Designing a minibinder against a cupin domain protein

The binder covers a surface made of a helical stretch and neighboring loops on a cupin domain-containing protein from Eubacteriales. Hydrophobic side chains lie there among acidic, basic and polar ones. All structures and binding effects below are computed, and none comes from an experiment.

Target sequence: MTHKVNHFKDSTAVAFEEPKRTSFVQLTTKDGVPFGCGGCEIPPHCSNQNHVHDADEIIHVTEGELEFVFPSGTEVLGPRDVIYIPAGEWHQIFNRTDKPAYHTYVFSDPACTDLIIARYNQDK

Starting binder, 66 residues: GLTPIQLLFELEKIPGIDPEDMWIMVKALMKAIKQSPEEFKKAQKAVKKILKKNGKEEEVNKLFSD

Backbone model:
């Protein structure tokens, strides 16, 4: 086993219309690594959907400001901030600002990034 | 019949399911996605039971009518 690289320009970009955001999928099951990885751009005043997944997730906010909403409360994160979301915790991510925001995602199960692509194909 | 992935996505569209119950169904379907047709049969039985518990009998009829 050796290192794997996905340059951002080679990411698989999947643009969802509702809620409006774009996921840039970078590592999936096809890469033979134990994690799913990519990032998501959330336009001004947009969000993803409230959701839950059967994998632990680490999110690194790299641009803009994002509000993470949980049943227990909210957390507001900006550039260089990180959050851990355990499997089973419902969450939704909002961009409440006038500027685009970006965060990475790393799932403990690479099947989760396969599902991002599958959902995009289902919703078309 | 729906595939495990298709069933997962259809469940996400159903309003008014207890969040803990939804989580149980998500786990069962993810296991089925990764493992085998036998696991999918078990997941389908669990999904039917949980949807009925949440008052979603009509959805059961629609999703499992094939």
């Amino acid at each position: 086993m050796t290192h794997k690289v996905n340059h951002f320009k080679d990411s698989t970009a999947v643009a969802f219309e509702e809620p409006k955001r774009t996921s840039f999928v970078q590592l999936t099951t096809k890469d033979g690594v134990p994690f799913g990885c990519g990032g998501c751009e959330i336009p001004p005043h947009c969000s993803n959907q409230n959701h839950v997944h059967d994998a632990d997730e680490i999110i690194h906010v790299t641009e803009g400001e994002l509000e993470f909403v949980f049943p227990s409360g909210t957390e507001v994160l900006g550039p260089r901030d990180v959050i851990y979301i355990p499997a089973g915790e419902w969450h939704q991510i909002f961009n409440r600002t006038d500027k685009p925001a970006y965060h990475t995602y790393v799932f403990s199960d690479p099947a989760c990034t396969d599902l991002i692509i599958a959902r995009y194909n289902q919703d078309k | 019949g729906l595939t495990p992935i298709q069933l997962l996505f259809e469940l996400e569209k159903i309003p008014g399911i207890d969040p803990e119950d939804m989580w149980i169904m998500v786990k069962a379907l993810m296991k089925a996605i990764k493992q085998s047709p036998e696991e999918f049969k078990k997941a389908q039985k669990a999904v039917k039971k949980i949807l009925k518990k949440n008052g979603k009998e009509e959805e059961v009829n629609k999703l499992f009518s094939d």

Mutations are always in the binder. Each variant is compared with its parent, the best design so far, which changes only where stated.

1. What do L8R and E12N do in the first helix? Result: Predicted binding is far weaker. In the parent, L8 grazes target L115 and E12 forms a salt bridge with target R119. The variant cannot be placed reliably, but trading an acid for a base near that arginine may be costly.

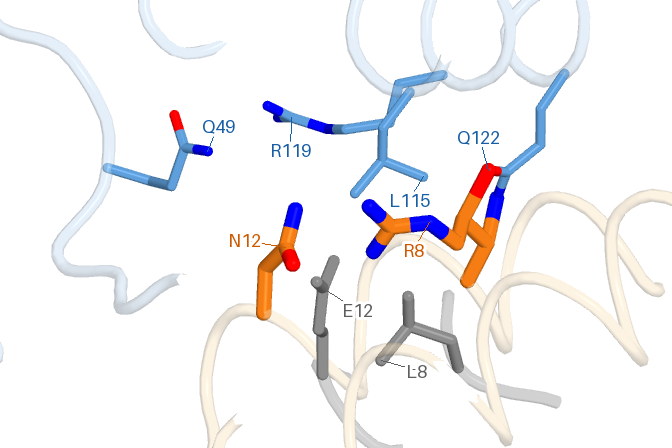
E12N and L8R near target L115 and R119, with old side chains gray, new ones orange and target residues blue. Throughout, dashed lines are the polar contacts of just the one model drawn; some don't hold up in repeat predictions, and the text doesn't count them.

2. How do I5E and L8F fare in the same helix? Result: Predicted binding is about unchanged. E5 rests against target L115 as isoleucine did, and F8 only brushes target L115 and R119. New contacts from binder I33 to target L115 and binder K34 to target A111 bring no net gain.

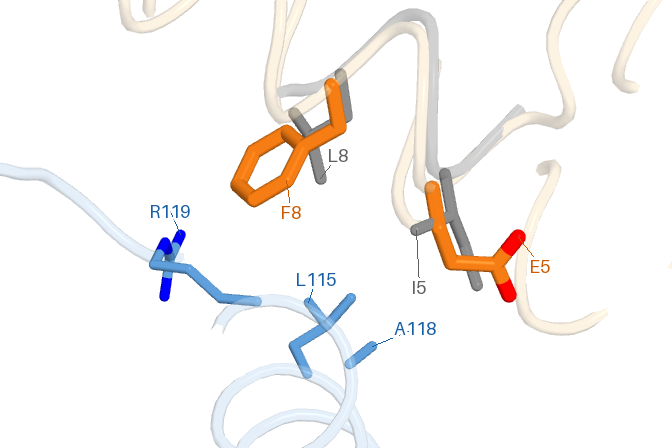
I5E and L8F with target L115, A118 and R119.

3. What follows from Q6E and F9L in the first helix, with K34R in the second? Result: The variant badly underperforms in silico. The parent's F9 lies against target L115, A118, R119 and Q122, its Q6 grazes Q122, and its K34 pairs with target D109. With no dependable model of the new complex, the cause stays open.

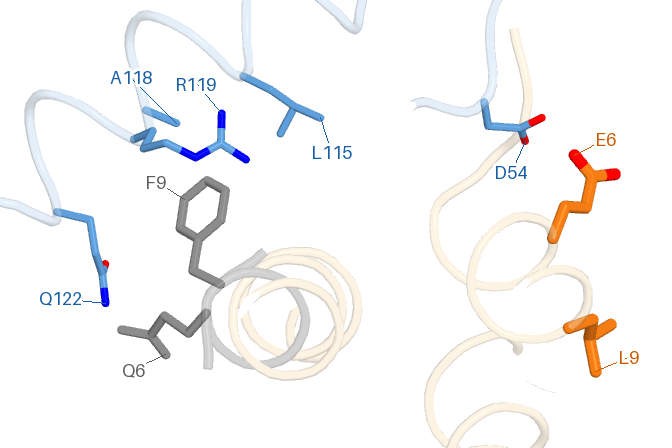
F9L and Q6E laid onto the parent's pose, near target L115, R119 and Q122.

4. What happens with I5T in the first helix and P19Q in the second? Result: The variant is expected to be a stronger binder and becomes the parent. The smaller T5 loosens its contact with target L115 and skims A118. Like proline, Q19 leans on target W90 and hydrogen-bonds to it through the binder backbone. These contacts do not explain the gain.

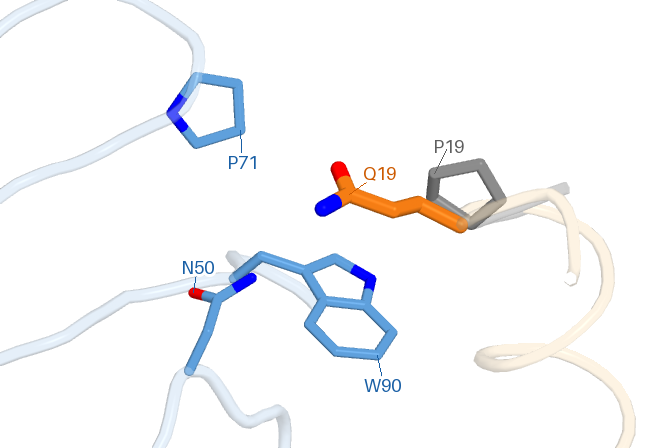
P19Q with target N50, P71 and W90.

5. How does the first helix respond to F9Y, E10D and K13Q? Result: The set is computed to be highly unfavorable. In the parent, E10 and K13 just reach target Q122, while F9 sits against the target helix. Tyrosine's added hydroxyl may fit poorly there, but the variant's placement is uncertain and no mutation is isolated.

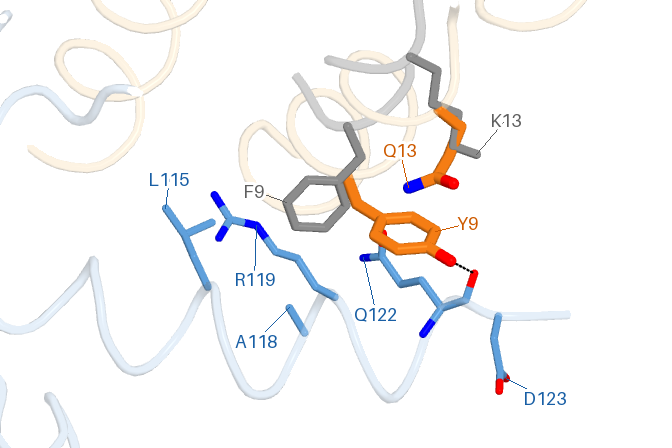
F9Y and K13Q near target R119, Q122 and D123.

6. What does F9I do alone? Result: It is predicted to strengthen binding and is carried forward. I9 keeps the contacts with target A118, R119 and Q122 but gives up L115, which binder L8 now presses against. Binder Q6 settles against target Q122 and gains a backbone hydrogen bond to it. A compact, branched side chain may let the helices seat better.

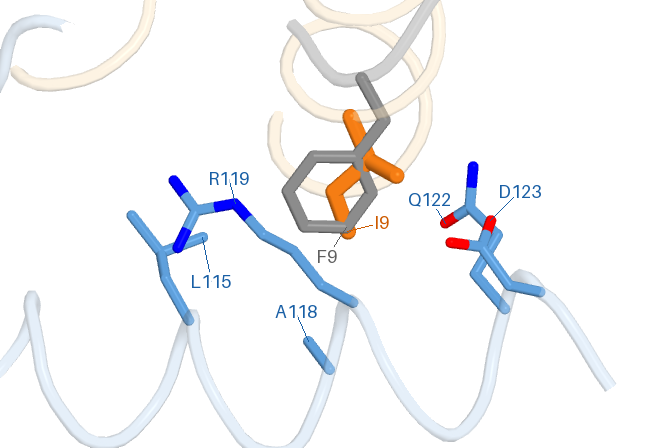
F9I with target L115, A118, R119 and Q122.

7. What about L8Y in the first helix and A46E in the third? Result: The variant outperforms its parent in silico and replaces it. Y8 takes over the contact with target L115, and position 46 has no lasting target contact either way. Binder K34 moves against target D109, while binder M30 loses L115. The ring is a plausible contributor, though it is not tested alone.

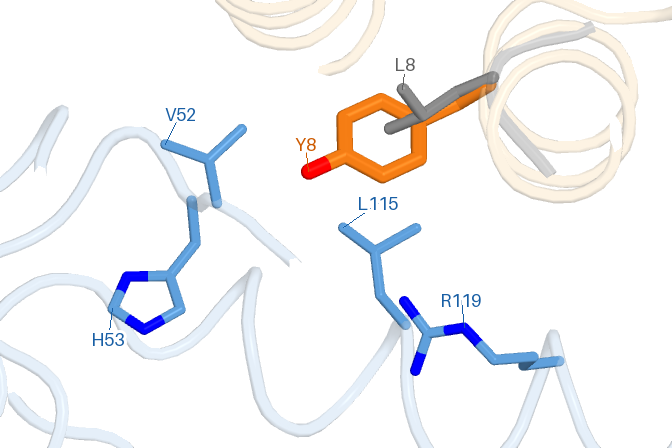
L8Y with target V52, H53, L115 and R119.

8. What comes of W23V and K27R in the second helix, with Q35G in the following loop? Result: Predicted binding is stronger, and all three are kept. V23 retains target V52 and G88 but releases H53, D54 and A87. R27 adds a salt bridge to target D54, which lysine only touched, and binder M30 leaves D54. Position 35 makes no steady target contact. Removing the bulky tryptophan may help arginine reach the acid.

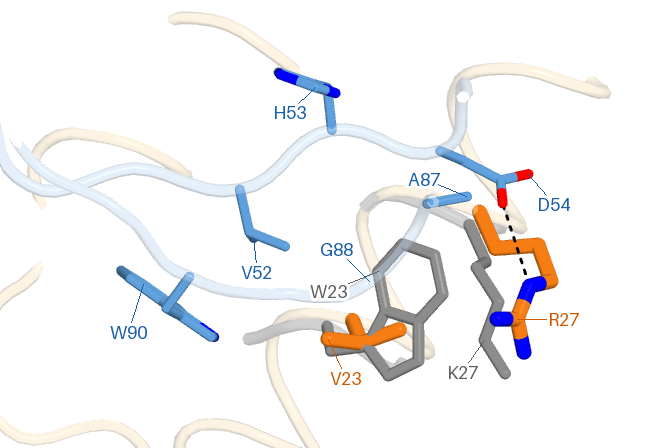
W23V and K27R with target V52, H53, D54 and G88.

9. What is the effect of M30V in the second helix? Result: It is predicted to weaken binding. In this parent, M30 again reaches target L115, whereas V30 only grazes target D54 and D109. Binder K34 also loses its close fit against D109. Valine is probably too short to reach the leucine.

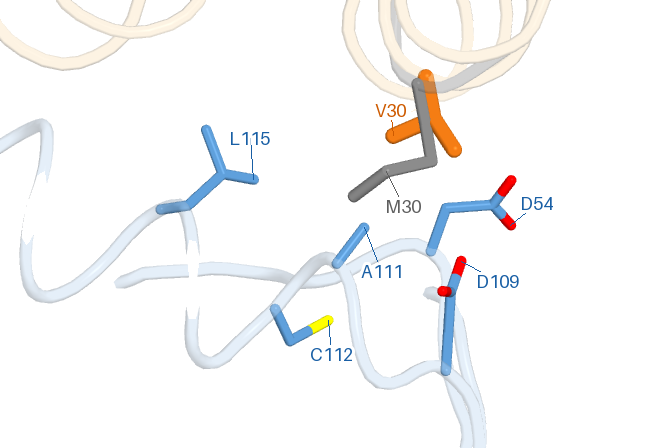
M30V with target D54, D109 and L115.

10. How do M22L and K34Y affect the second helix? Result: The variant is expected to be a much weaker binder. The parent's M22 rests on target W90, and its K34 forms a salt bridge with target D109. Tyrosine cannot supply that charge, but no reliable complex emerges and leucine may share the blame.

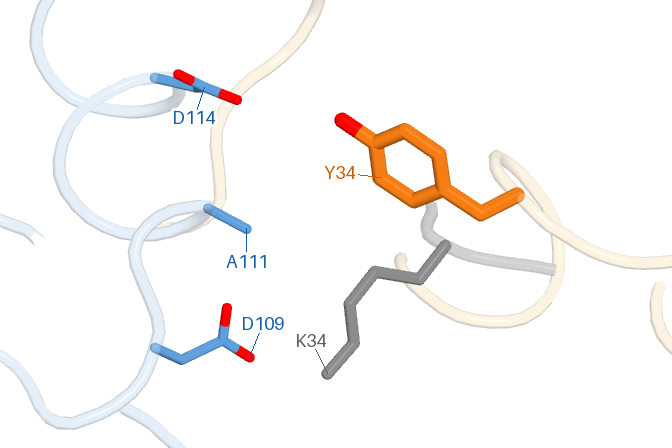
K34Y laid onto the parent's pose, near target D109, A111 and D114.

11. What do G1S at the N-terminus and Q6E in the first helix do? Result: The variant performs about like its parent in silico. Neither residue at position 1 engages the target steadily. E6 keeps glutamine's contact and backbone hydrogen bond with target Q122.

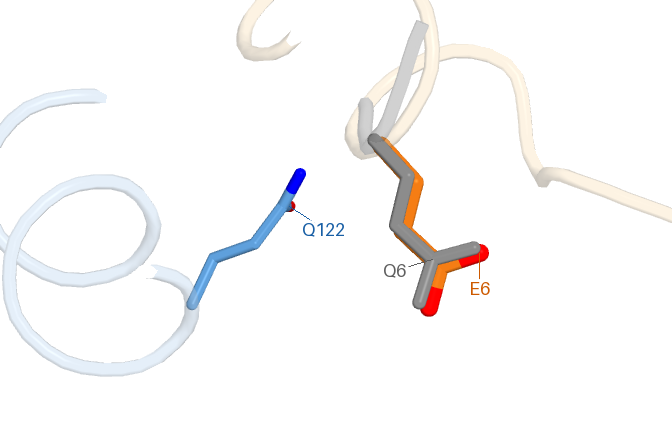
Q6E with target Q122.

12. What happens when E12Q is paired with K34R? Result: The pair is computed to be unfavorable. Neutral Q12 loses the salt bridge to target R119 and merely brushes H51 and V52. R34 still pairs with target D109 but fits less closely. New contacts from binder T5 to target L115 and binder M30 to target D54 do not compensate. The lost charge pair is a likely cause, though either mutation could matter.

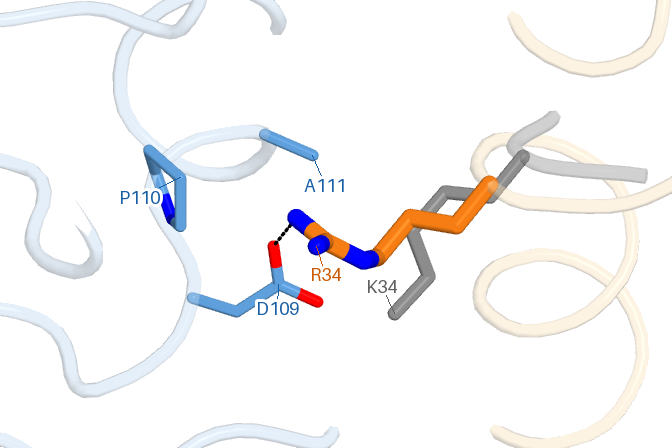
K34R with target D109, P110 and A111.

13. How does the combination of I9A, E12L and R27K fare? Result: Predicted binding is much weaker. A9 keeps target R119 and Q122 but loses A118. L12 trades the salt bridge with target R119 for contact with H51, and K27 touches target D54 without bridging to it. Gains elsewhere, including a hydrogen bond from binder Y8 to the backbone of target V52, apparently cannot offset these losses.

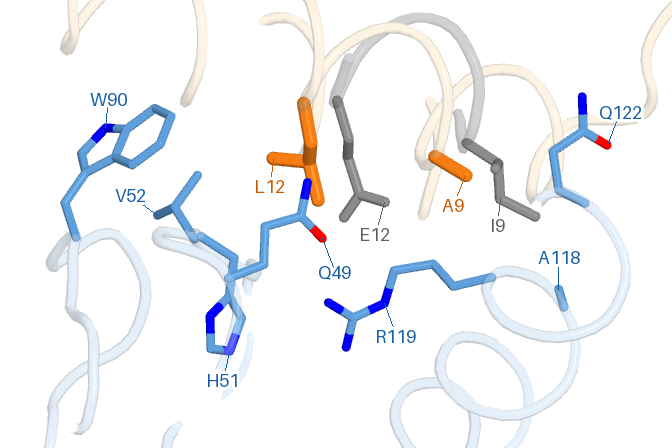
I9A and E12L with target H51, A118, R119 and Q122.

14. What does Q6E do by itself? Result: It is computed to be roughly neutral. Both side chains lie against target Q122, and the hydrogen bond persists. That bond uses the binder backbone, which may explain why swapping amide for acid matters little.

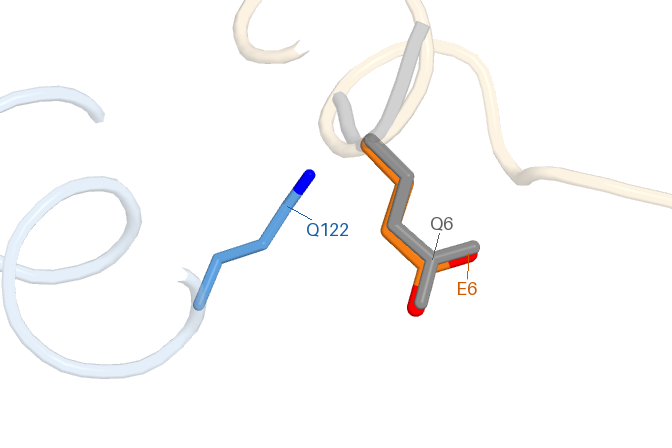
Q6E beside target Q122.

15. What follows from E12S, R27N and K34Y, spread over the first two helices? Result: The variant underperforms by a wide margin in silico. The parent's side chains here form salt bridges with target R119, D54 and D109, respectively, and every replacement is uncharged. Losing those pairs probably explains the drop, although the variant's position on the target is unresolved.

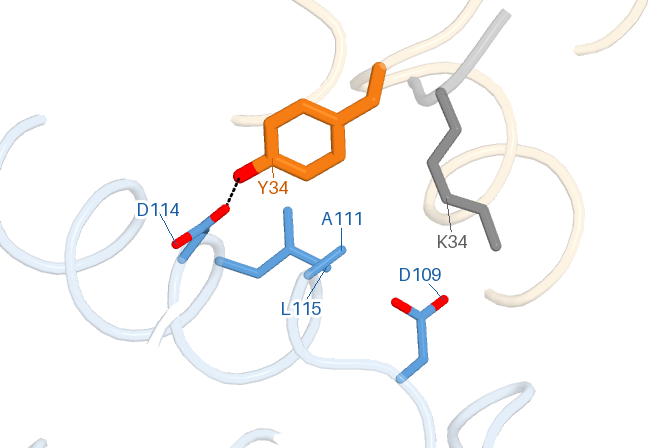
K34Y near target D109, A111 and D114.

16. What is the effect of I9W? Result: It is predicted to weaken binding greatly. W9 touches target L115 and R119 and hydrogen-bonds to the L115 backbone, but loses isoleucine's contacts with A118 and Q122. Binder T5 gains L115, while binder K13 loses a salt bridge to target D123. The large ring probably disturbs how the helices meet.

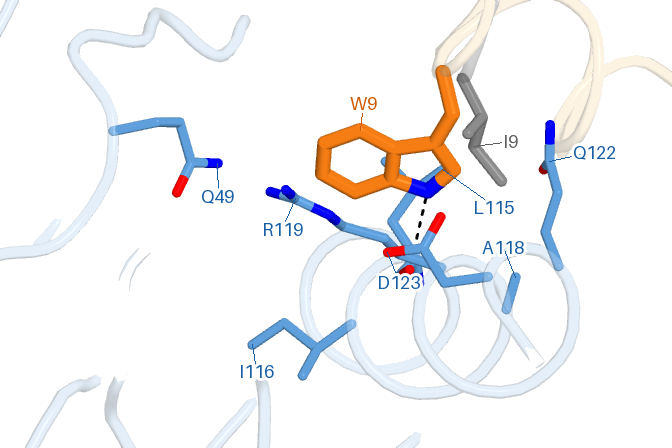
I9W with target L115, A118, R119, Q122 and D123.

17. How does the second helix respond to Q19L, R27A and I33D? Result: Predicted binding is far weaker. In the parent, Q19 meets target W90, R27 pairs with target D54, and I33 lies against target L115. Removing a salt bridge and putting an acid beside a leucine could both hurt, but there is no trustworthy complex to check.

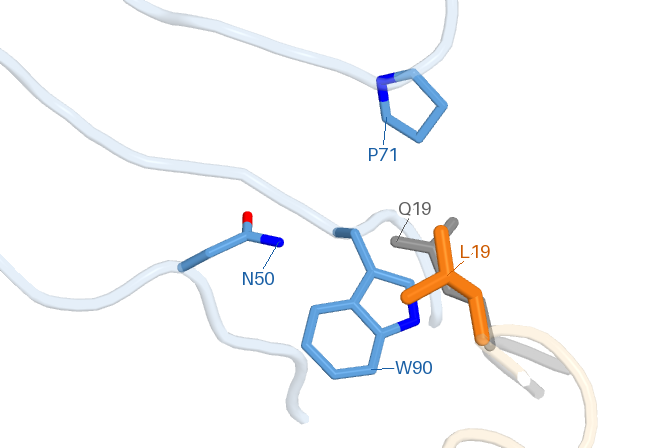
Q19L near target N50, P71 and W90.

The best design is variant 8, which carries I5T, L8Y, F9I, P19Q, W23V, K27R, Q35G and A46E. Its interface is modelled with confidence, and it is expected to be a much stronger binder than the start.

Final sequence: GLTPTQLYIELEKIPGIDQEDMVIMVRALMKAIKGSPEEFKKAQKEVKKILKKNGKEEEVNKLFSD

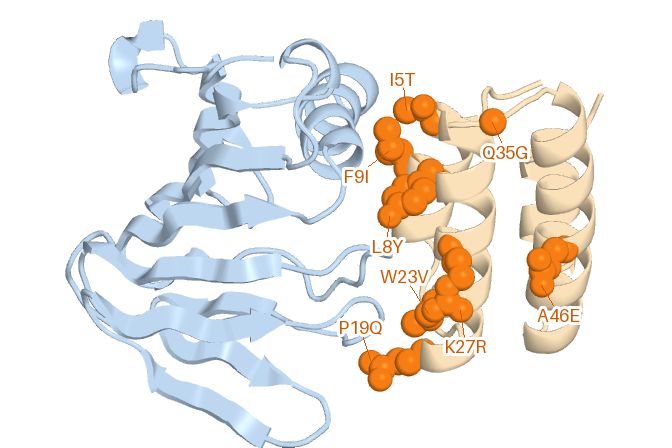
The whole final complex, with the target pale blue, the binder pale orange and side chains that differ from the start as orange spheres.

Against the target helix, the predictions favor a compact hydrophobic side chain at binder position 9, where isoleucine beats phenylalanine and tryptophan does far worse. Target L115 is met by binder Y8, M30 and I33, and position 30 appears to need methionine's reach. At the loops, binder Q19 and M22 cover target W90, while the small V23 meets target V52 and G88.

The predictions also favor complementary charges: binder E12 for target R119, K13 for D123, R27 for D54 and K34 for D109. Every variant that removes one of these charges fares worse, though each has other mutations too. Binder position 6 accepts glutamine or glutamate beside target Q122, which also hydrogen-bonds with binder E10. The changes to avoid, on these predictions, are a bulky ring at position 9, a shortened side chain at 30 and neutralized salt bridges.